# Side-chain requirements of a minibinder for methylated-DNA--[protein]-cysteine S-methyltransferase

The target, methylated-DNA--[protein]-cysteine S-methyltransferase, has the sequence: MGDFISKVLKIVKKIPKGKTTTYKKIAIKLGNPNLARAVGNALNKNPNPIKIPCHRVVRSNGFAGGYVSGTTRKIYLLKKEGIEFEGEKILNCVVSNV

The starting minibinder, of 81 residues, is: SMERRIIKIGVKIAKIYAKEIESFNIKELKAVKSFLNSVLNFIDRFMPRNGSDKEIEEYYEFLEDLYFDARDLIYEKKAKQ

Modelled complex:
Amino acid sequence: MGDFISKVLKIVKKIPKGKTTTYKKIAIKLGNPNLARAVGNALNKNPNPIKIPCHRVVRSNGFAGGYVSGTTRKIYLLKKEGIEFEGEKILNCVVSNV
Amino acid sequence: SMERRIIKIGVKIAKIYAKEIESFNIKELKAVKSFLNSVLNFIDRFMPRNGSDKEIEEYYEFLEDLYFDARDLIYEKKAKQ
Repeated sequence: MGDFISKVLKIVKKIPKGKTTTYKKIAIKLGNPNLARAVGNALNKNPNPIKIPCHRVVRSNGFAGGYVSGTTRKIYLLKKEGIEFEGEKILNCVVSNV
Repeated sequence: SMERRIIKIGVKIAKIYAKEIESFNIKELKAVKSFLNSVLNFIDRFMPRNGSDKEIEEYYEFLEDLYFDARDLIYEKKAKQ
């Protein structure tokens, strides 16, 4: 696993149930806000989606965004954890400081 | 500036893609994503990062958002295969 991918997954592992962060916020934590796209790519290489909760990483525009098992599955998982939605958009912005 | 002109052309093309993006197949979406990535990388390399250029920041935001739209559509279409 690449060093960048490991750093991204370490941050994601710390996002608590019921909270989210964004691709851009993870990029900022890694020292460069221009890494949001690379963060998205790293999350797709997550070897353990049960233990590393990549579904808790959402878009800055408030939409849940994509997931390896589809957006509907991602929204279902987030709703089960207490996140409220209007369609595909998050209503209660509970953001982790990761 | 030449850099600004190049970026404006990229944004014009991206706006055309944005109108059709939901109808594209996976191959087309991958090409759109690659194009958007190239324009965003050009901005990363050649433009200030301090937020003072509101026009460039708006272009970056639009291009990045569309990049994630394309990415998300690829995953959605793959999940249905």

The site on the target combines a helical surface, bearing Tyr23, Ala36, Arg37, Gly40 and Asn44, with loops that carry Asn34, Arg59, Asn61 and the stretch from Gly65 to Gly70. Helix 2 of the binder faces the target's Asn34 and Arg37, while helix 3 runs past Arg59 to Thr71.

All structures and changes in binding described here come from computation, not measurement. Each mutant is built on and compared with the best design so far, called the parent.

## The target's Arg37 and Asn44

Once asparagine 37 is mutated to tyrosine, the predicted interaction is undermined. A hydrogen bond to the target's Arg37 gives way to ring packing, and the binder's Phe68 loses its contact with that arginine. A small polar group seems to suit this position better.

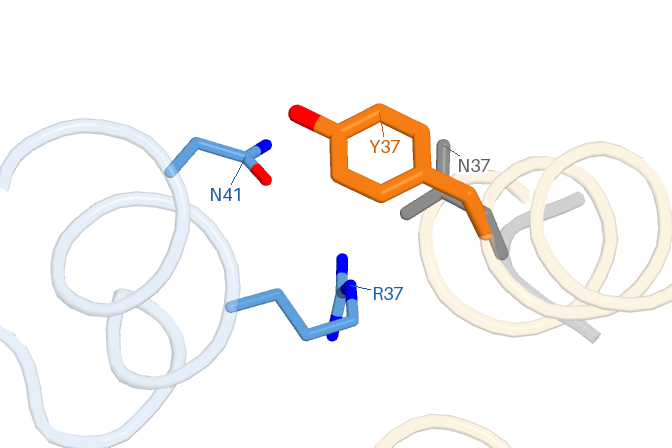
Asparagine 37 to tyrosine beside target Arg37 and Asn41, with the old side chain gray, the new one orange and target residues blue. Only one of the repeated predictions is pictured each time, with dashes for its possible hydrogen bonds; only those that persist from model to model count as bonds in the text.

Tyrosine 75 to leucine is expected to strengthen the complex greatly, and this mutant becomes the parent. The tyrosine hydrogen-bonds to and rests against the target's Asn44, whereas leucine lies against its Gly66, Tyr67 and Val68. A compact nonpolar group on this loop is apparently worth more than the lost bond.

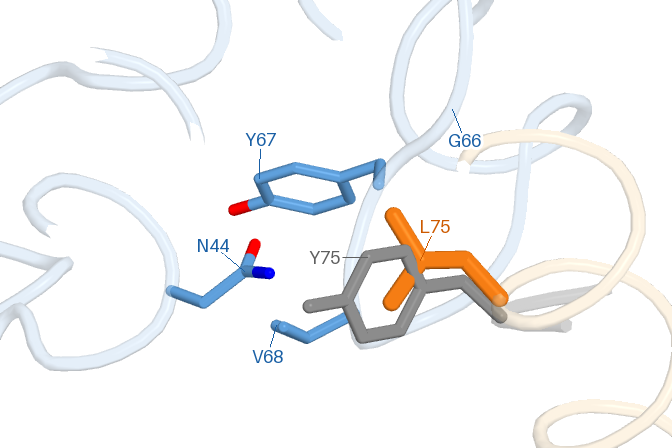
Tyrosine 75 to leucine, with target Asn44, Gly66, Tyr67 and Val68.

Asparagine 41 to aspartate is predicted to be binding-neutral, so the parent stays. The hydrogen bond to the target's Arg37 becomes a salt bridge, and the binder's Asn37 and Leu75 gain contacts. The cost of stripping water from the new charge may offset these additions.

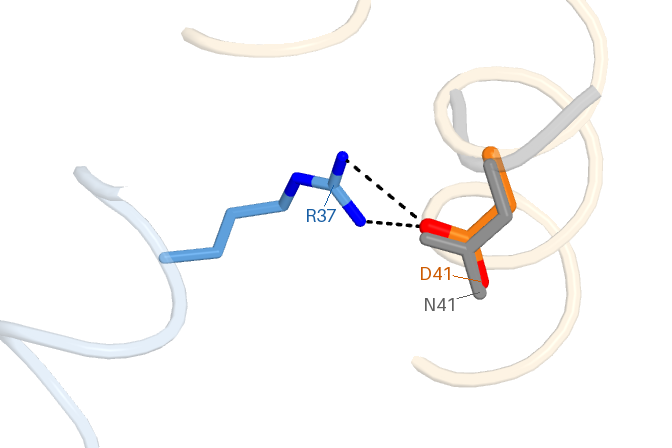
Asparagine 41 to aspartate, with target Arg37.

Checked in silico, arginine 71 to threonine looks like a downgrade. Arginine lies across the target's Tyr23 and Gly40 and hydrogen-bonds to Asn44 and the Gly40 backbone. Threonine only grazes Asn44 and is probably too short to span the gap.

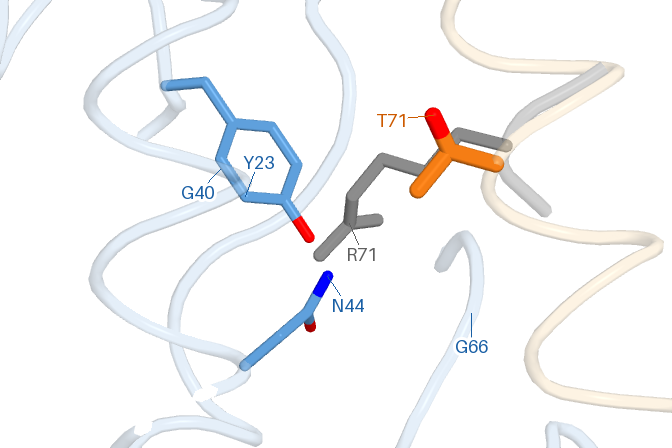
Arginine 71 to threonine, with target Tyr23, Gly40 and Asn44.

## The target's Arg59 and Thr71

Once leucine 40 to glutamine, phenylalanine 68 to valine and aspartate 72 to tyrosine are combined, the predicted interaction is severely undermined. In the parent, Leu40 touches the target's Arg37, Phe68 sits among its Tyr23, Ala36, Arg37 and Arg59, and Asp72 pairs with that Arg59. The mutant cannot be placed reliably on the target, so its contacts cannot apportion the blame.

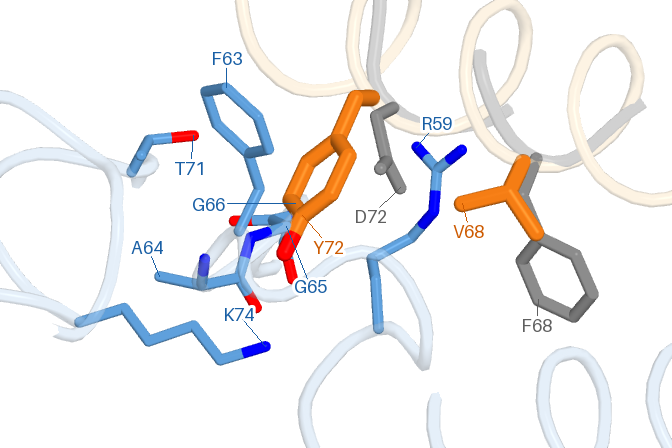
Aspartate 72 to tyrosine and phenylalanine 68 to valine, overlaid on the parent's pose near target Arg59, Gly65 and Gly66.

Aspartate 69 to tyrosine is expected to weaken the complex greatly. A salt bridge to the target's Arg59 shrinks to a glancing contact, suggesting that a ring cannot substitute for the charge. Farther along, the binder's Leu75 loses the target's Val68, and its Glu76 loses a hydrogen bond to target Thr71.

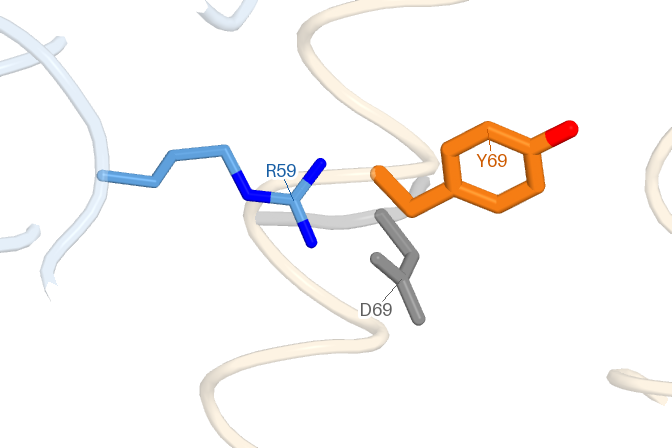
Aspartate 69 to tyrosine, with target Arg59.

Glutamate 76 to aspartate is a predicted gain for binding and is carried forward. Either acid hydrogen-bonds to the backbone and side chain of the target's Thr71, so the contacts do not explain the improvement.

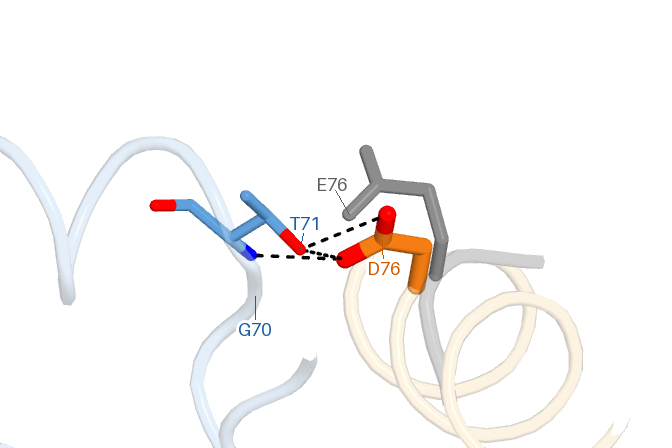
Glutamate 76 to aspartate, with target Gly70 and Thr71.

## The target surface from Asn34 to Asn44

In silico, the combination of aspartate 44 to isoleucine, phenylalanine 46 to valine and tyrosine 67 to tryptophan looks like an upgrade, and it becomes the parent. Isoleucine still touches the target's Asn34 but gives up the hydrogen bond to it and the salt bridge to Arg37, which also loses its bond to the binder's Tyr60. Tryptophan extends the ring's packing from the target's Arg37 to its Asn41, while position 46 makes no lasting contact in either form. Broader packing may outweigh the polar losses, but no single mutation can be credited.

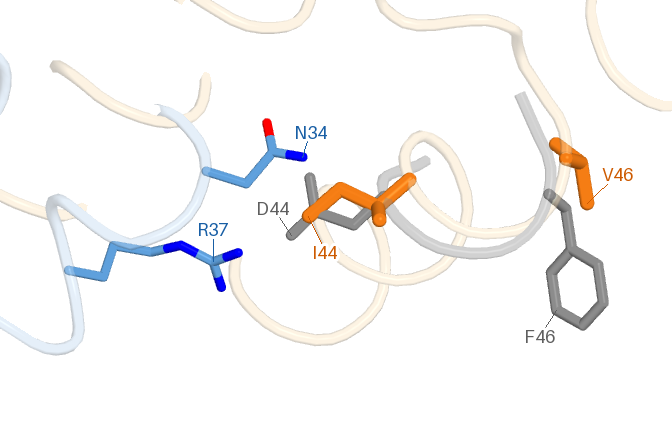
Aspartate 44 to isoleucine and phenylalanine 46 to valine, with target Asn34 and Arg37.

Once glutamate 64 to lysine, phenylalanine 68 to valine and arginine 71 to glutamate are introduced, the modelled interaction is badly undermined. The parent's Glu64 only brushes the target's Ala36, but its Phe68 and Arg71 are closely engaged around target Tyr23. No trustworthy bound arrangement emerges, and the charge reversals cannot be separated from the loss of the ring.

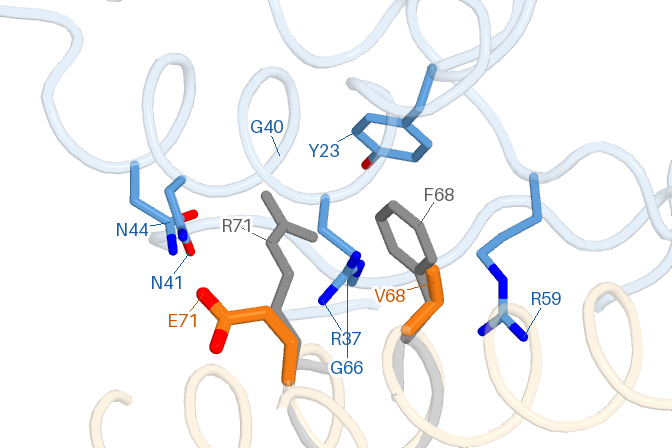
Phenylalanine 68 to valine and arginine 71 to glutamate, overlaid on the parent's pose near target Tyr23, Gly40, Asn44 and Arg59.

Together, isoleucine 44 to aspartate, tryptophan 67 to tyrosine and arginine 71 to serine are expected to weaken the complex. The reversions restore polar bonds to the target's Asn34 and Arg37 but forfeit packing on its Asn41, and serine keeps none of the arginine's contacts. This agrees with the threonine mutant at position 71, although the reversions may contribute.

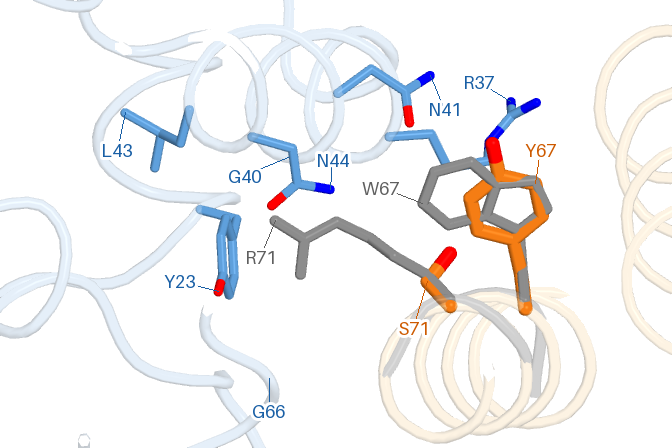
Arginine 71 to serine and tryptophan 67 to tyrosine, with target Tyr23, Arg37, Gly40, Asn41 and Asn44.

Phenylalanine 68 to leucine is a large predicted loss for binding. Leucine still reaches the target's Tyr23 and Arg59 but not Ala36 or Arg37, and the binder's Asp65 loses its hydrogen bond to target Asn61. Hydrophobicity alone seems insufficient, as the pocket appears to need the breadth of a ring.

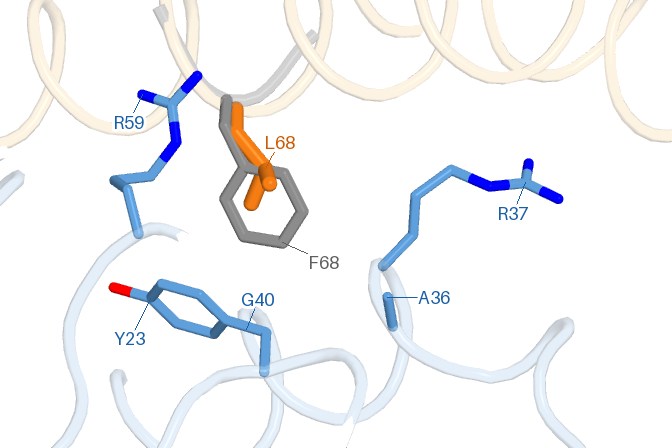
Phenylalanine 68 to leucine, with target Tyr23, Ala36, Arg37 and Arg59.

## The rim and the patch around the target's Gly40

Checked computationally, aspartate 76 to glutamate makes little difference, and aspartate stays. Hydrogen bonding to the target's Thr71 persists, though the binder's Ala79 loses touch with target Ser69. The earlier advantage of aspartate is not evident in this parent, so it may depend on context.

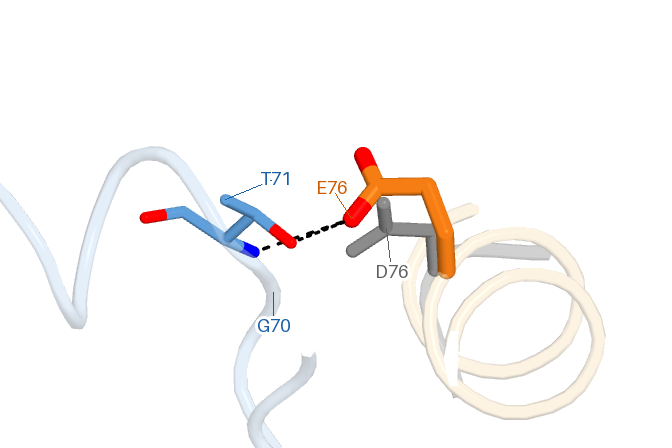
Aspartate 76 to glutamate, with target Gly70 and Thr71.

Once arginine 71 is mutated to tyrosine, the predicted interaction is preserved much as in the parent, which is retained. Tyrosine loses the target's Tyr23 but both packs against and hydrogen-bonds to Gly40 and Asn44. Set beside threonine and serine, this suggests that reach and hydrogen bonding matter more here than positive charge.

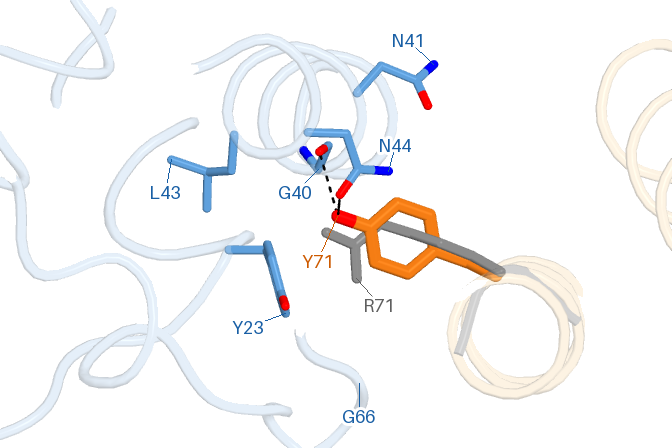
Arginine 71 to tyrosine, with target Tyr23, Gly40 and Asn44.

Arginine 49 to glutamine is expected to leave the complex about as stable, and is not kept. This binder loop residue trades a hydrogen bond to the target's Asn34 for a faint contact. The binder's Tyr60 bonds to Asn34 instead, perhaps compensating.

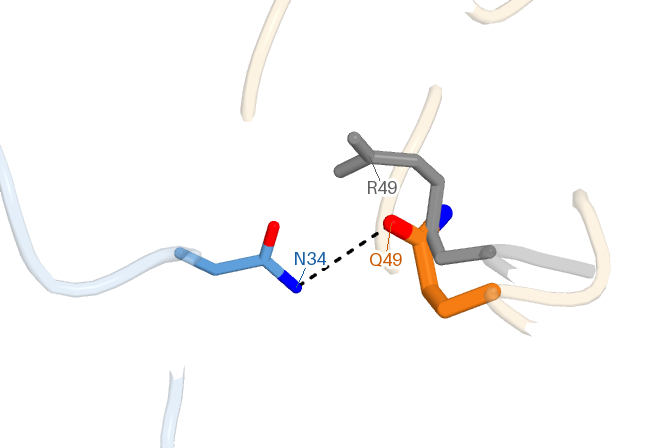
Arginine 49 to glutamine, with target Asn34.

Alanine 79 to serine is computed to be binding-neutral and is likewise set aside. Either small side chain rests on the target's Ser69, and the added hydroxyl finds no hydrogen-bond partner on the target.

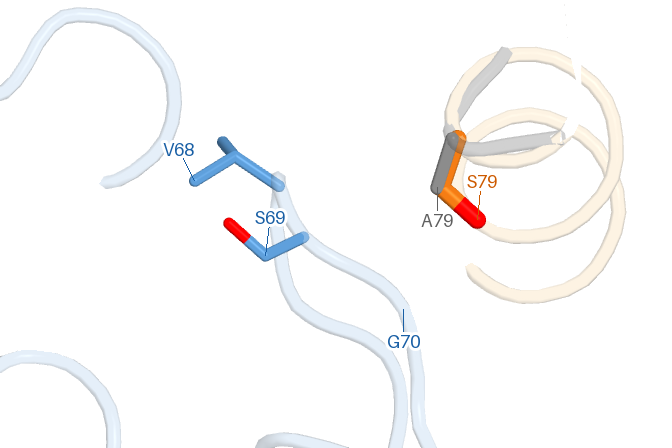
Alanine 79 to serine, with target Val68, Ser69 and Gly70.

## Around the target's Ala36 and Arg59

Tested in silico, phenylalanine 68 to valine looks like a major downgrade. The ring that spans the target's Tyr23, Ala36, Arg37 and Arg59 is gone, and the binder has no dependable placement. This mutation alone could therefore account for the result of both triple mutants containing it, though their other mutations need not be harmless.

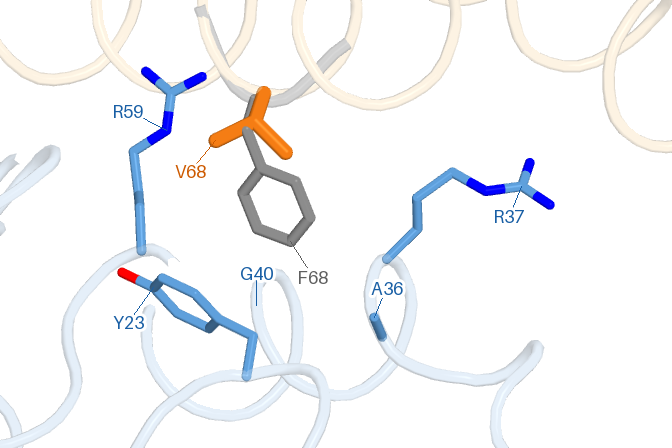
Phenylalanine 68 to valine, with target Tyr23, Ala36, Arg37 and Arg59.

Once leucine 40 to isoleucine, tyrosine 60 to glutamine and glutamate 64 to lysine are made, the predicted interaction is weakened. Isoleucine keeps the packing on the target's Arg37, while glutamine loses the tyrosine's marginal contacts with Asn34 and Arg37. Lysine gains a hydrogen bond to the target's Asn34 as the binder's Arg49 loses its own. Extra positive charge near a basic surface may be unfavorable, but the cause is not isolated.

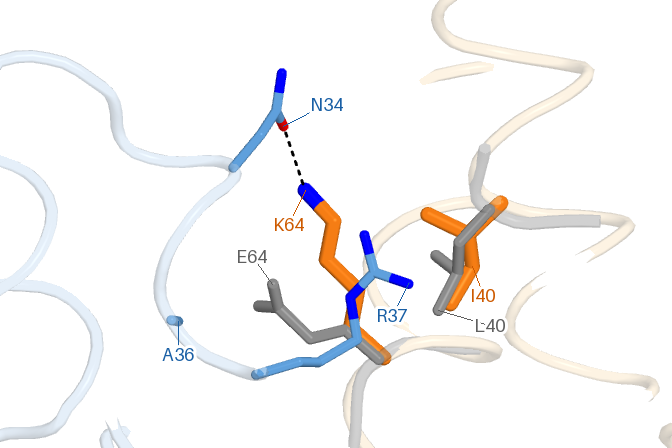
Glutamate 64 to lysine and leucine 40 to isoleucine, with target Asn34, Ala36 and Arg37.

Aspartate 72 to phenylalanine is a large loss for predicted binding. The ring lies against the target's Gly65, Gly66 and Thr71 but cannot form the salt bridge to Arg59 or the hydrogen bond to the Gly66 backbone. The binder's Asp65 also releases target Asn61. As at position 69, an aromatic group appears a poor exchange for the acid.

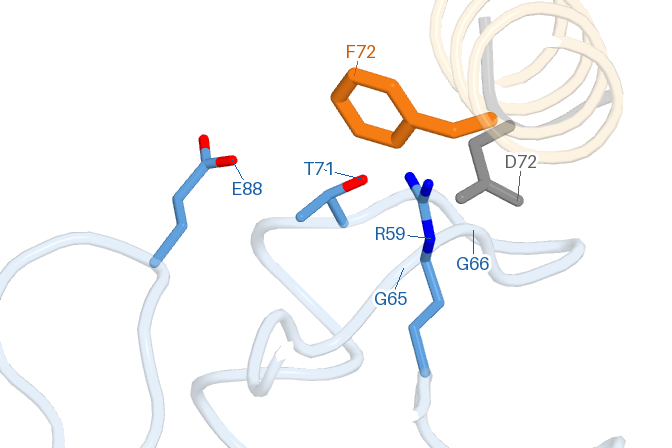
Aspartate 72 to phenylalanine, with target Arg59, Gly65, Gly66 and Thr71.

## The interface as a whole

The best design carries aspartate 44 to isoleucine, phenylalanine 46 to valine, tyrosine 67 to tryptophan, tyrosine 75 to leucine and glutamate 76 to aspartate. It is predicted to bind far better than the starting design, through a confidently modelled interface.

Its sequence is: SMERRIIKIGVKIAKIYAKEIESFNIKELKAVKSFLNSVLNFIIRVMPRNGSDKEIEEYYEFLEDLWFDARDLILDKKAKQ

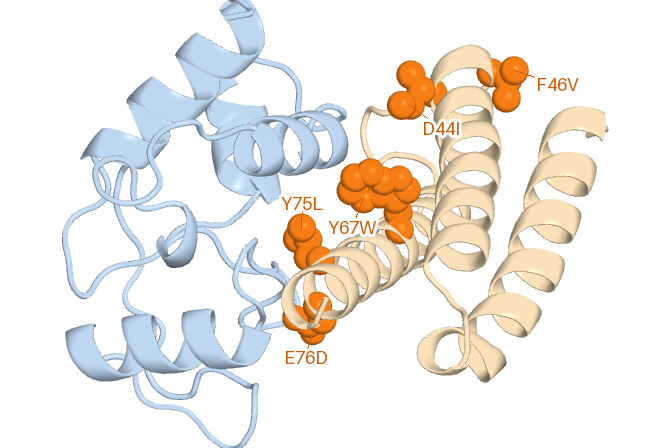
The final complex, with the target pale blue, the binder pale orange and side chains that differ from the start as orange spheres.

The predictions favor an interface carried mainly by binder helix 3. Phe68 fills the pocket formed by the target's Tyr23, Ala36, Arg37 and Arg59, and the binder's Asp69 and Asp72 pair with that Arg59, alongside its untested Asp65. Binder position 71 does best with a long hydrogen-bonding side chain, arginine or tyrosine, and position 75 with leucine against the target's Gly66 to Val68 loop. On helix 2, asparagine is preferred to tyrosine at 37, while the binder's Ile44, Val46 and Trp67 are supported only as a set.

Binder positions 41, 49 and 79 tolerate the substitutions tried, and either acid serves at 76, with aspartate at least as good. The changes to avoid, on these predictions, are smaller aliphatic residues at 68, short side chains at 71, and aromatic rings in place of the acids at 69 and 72.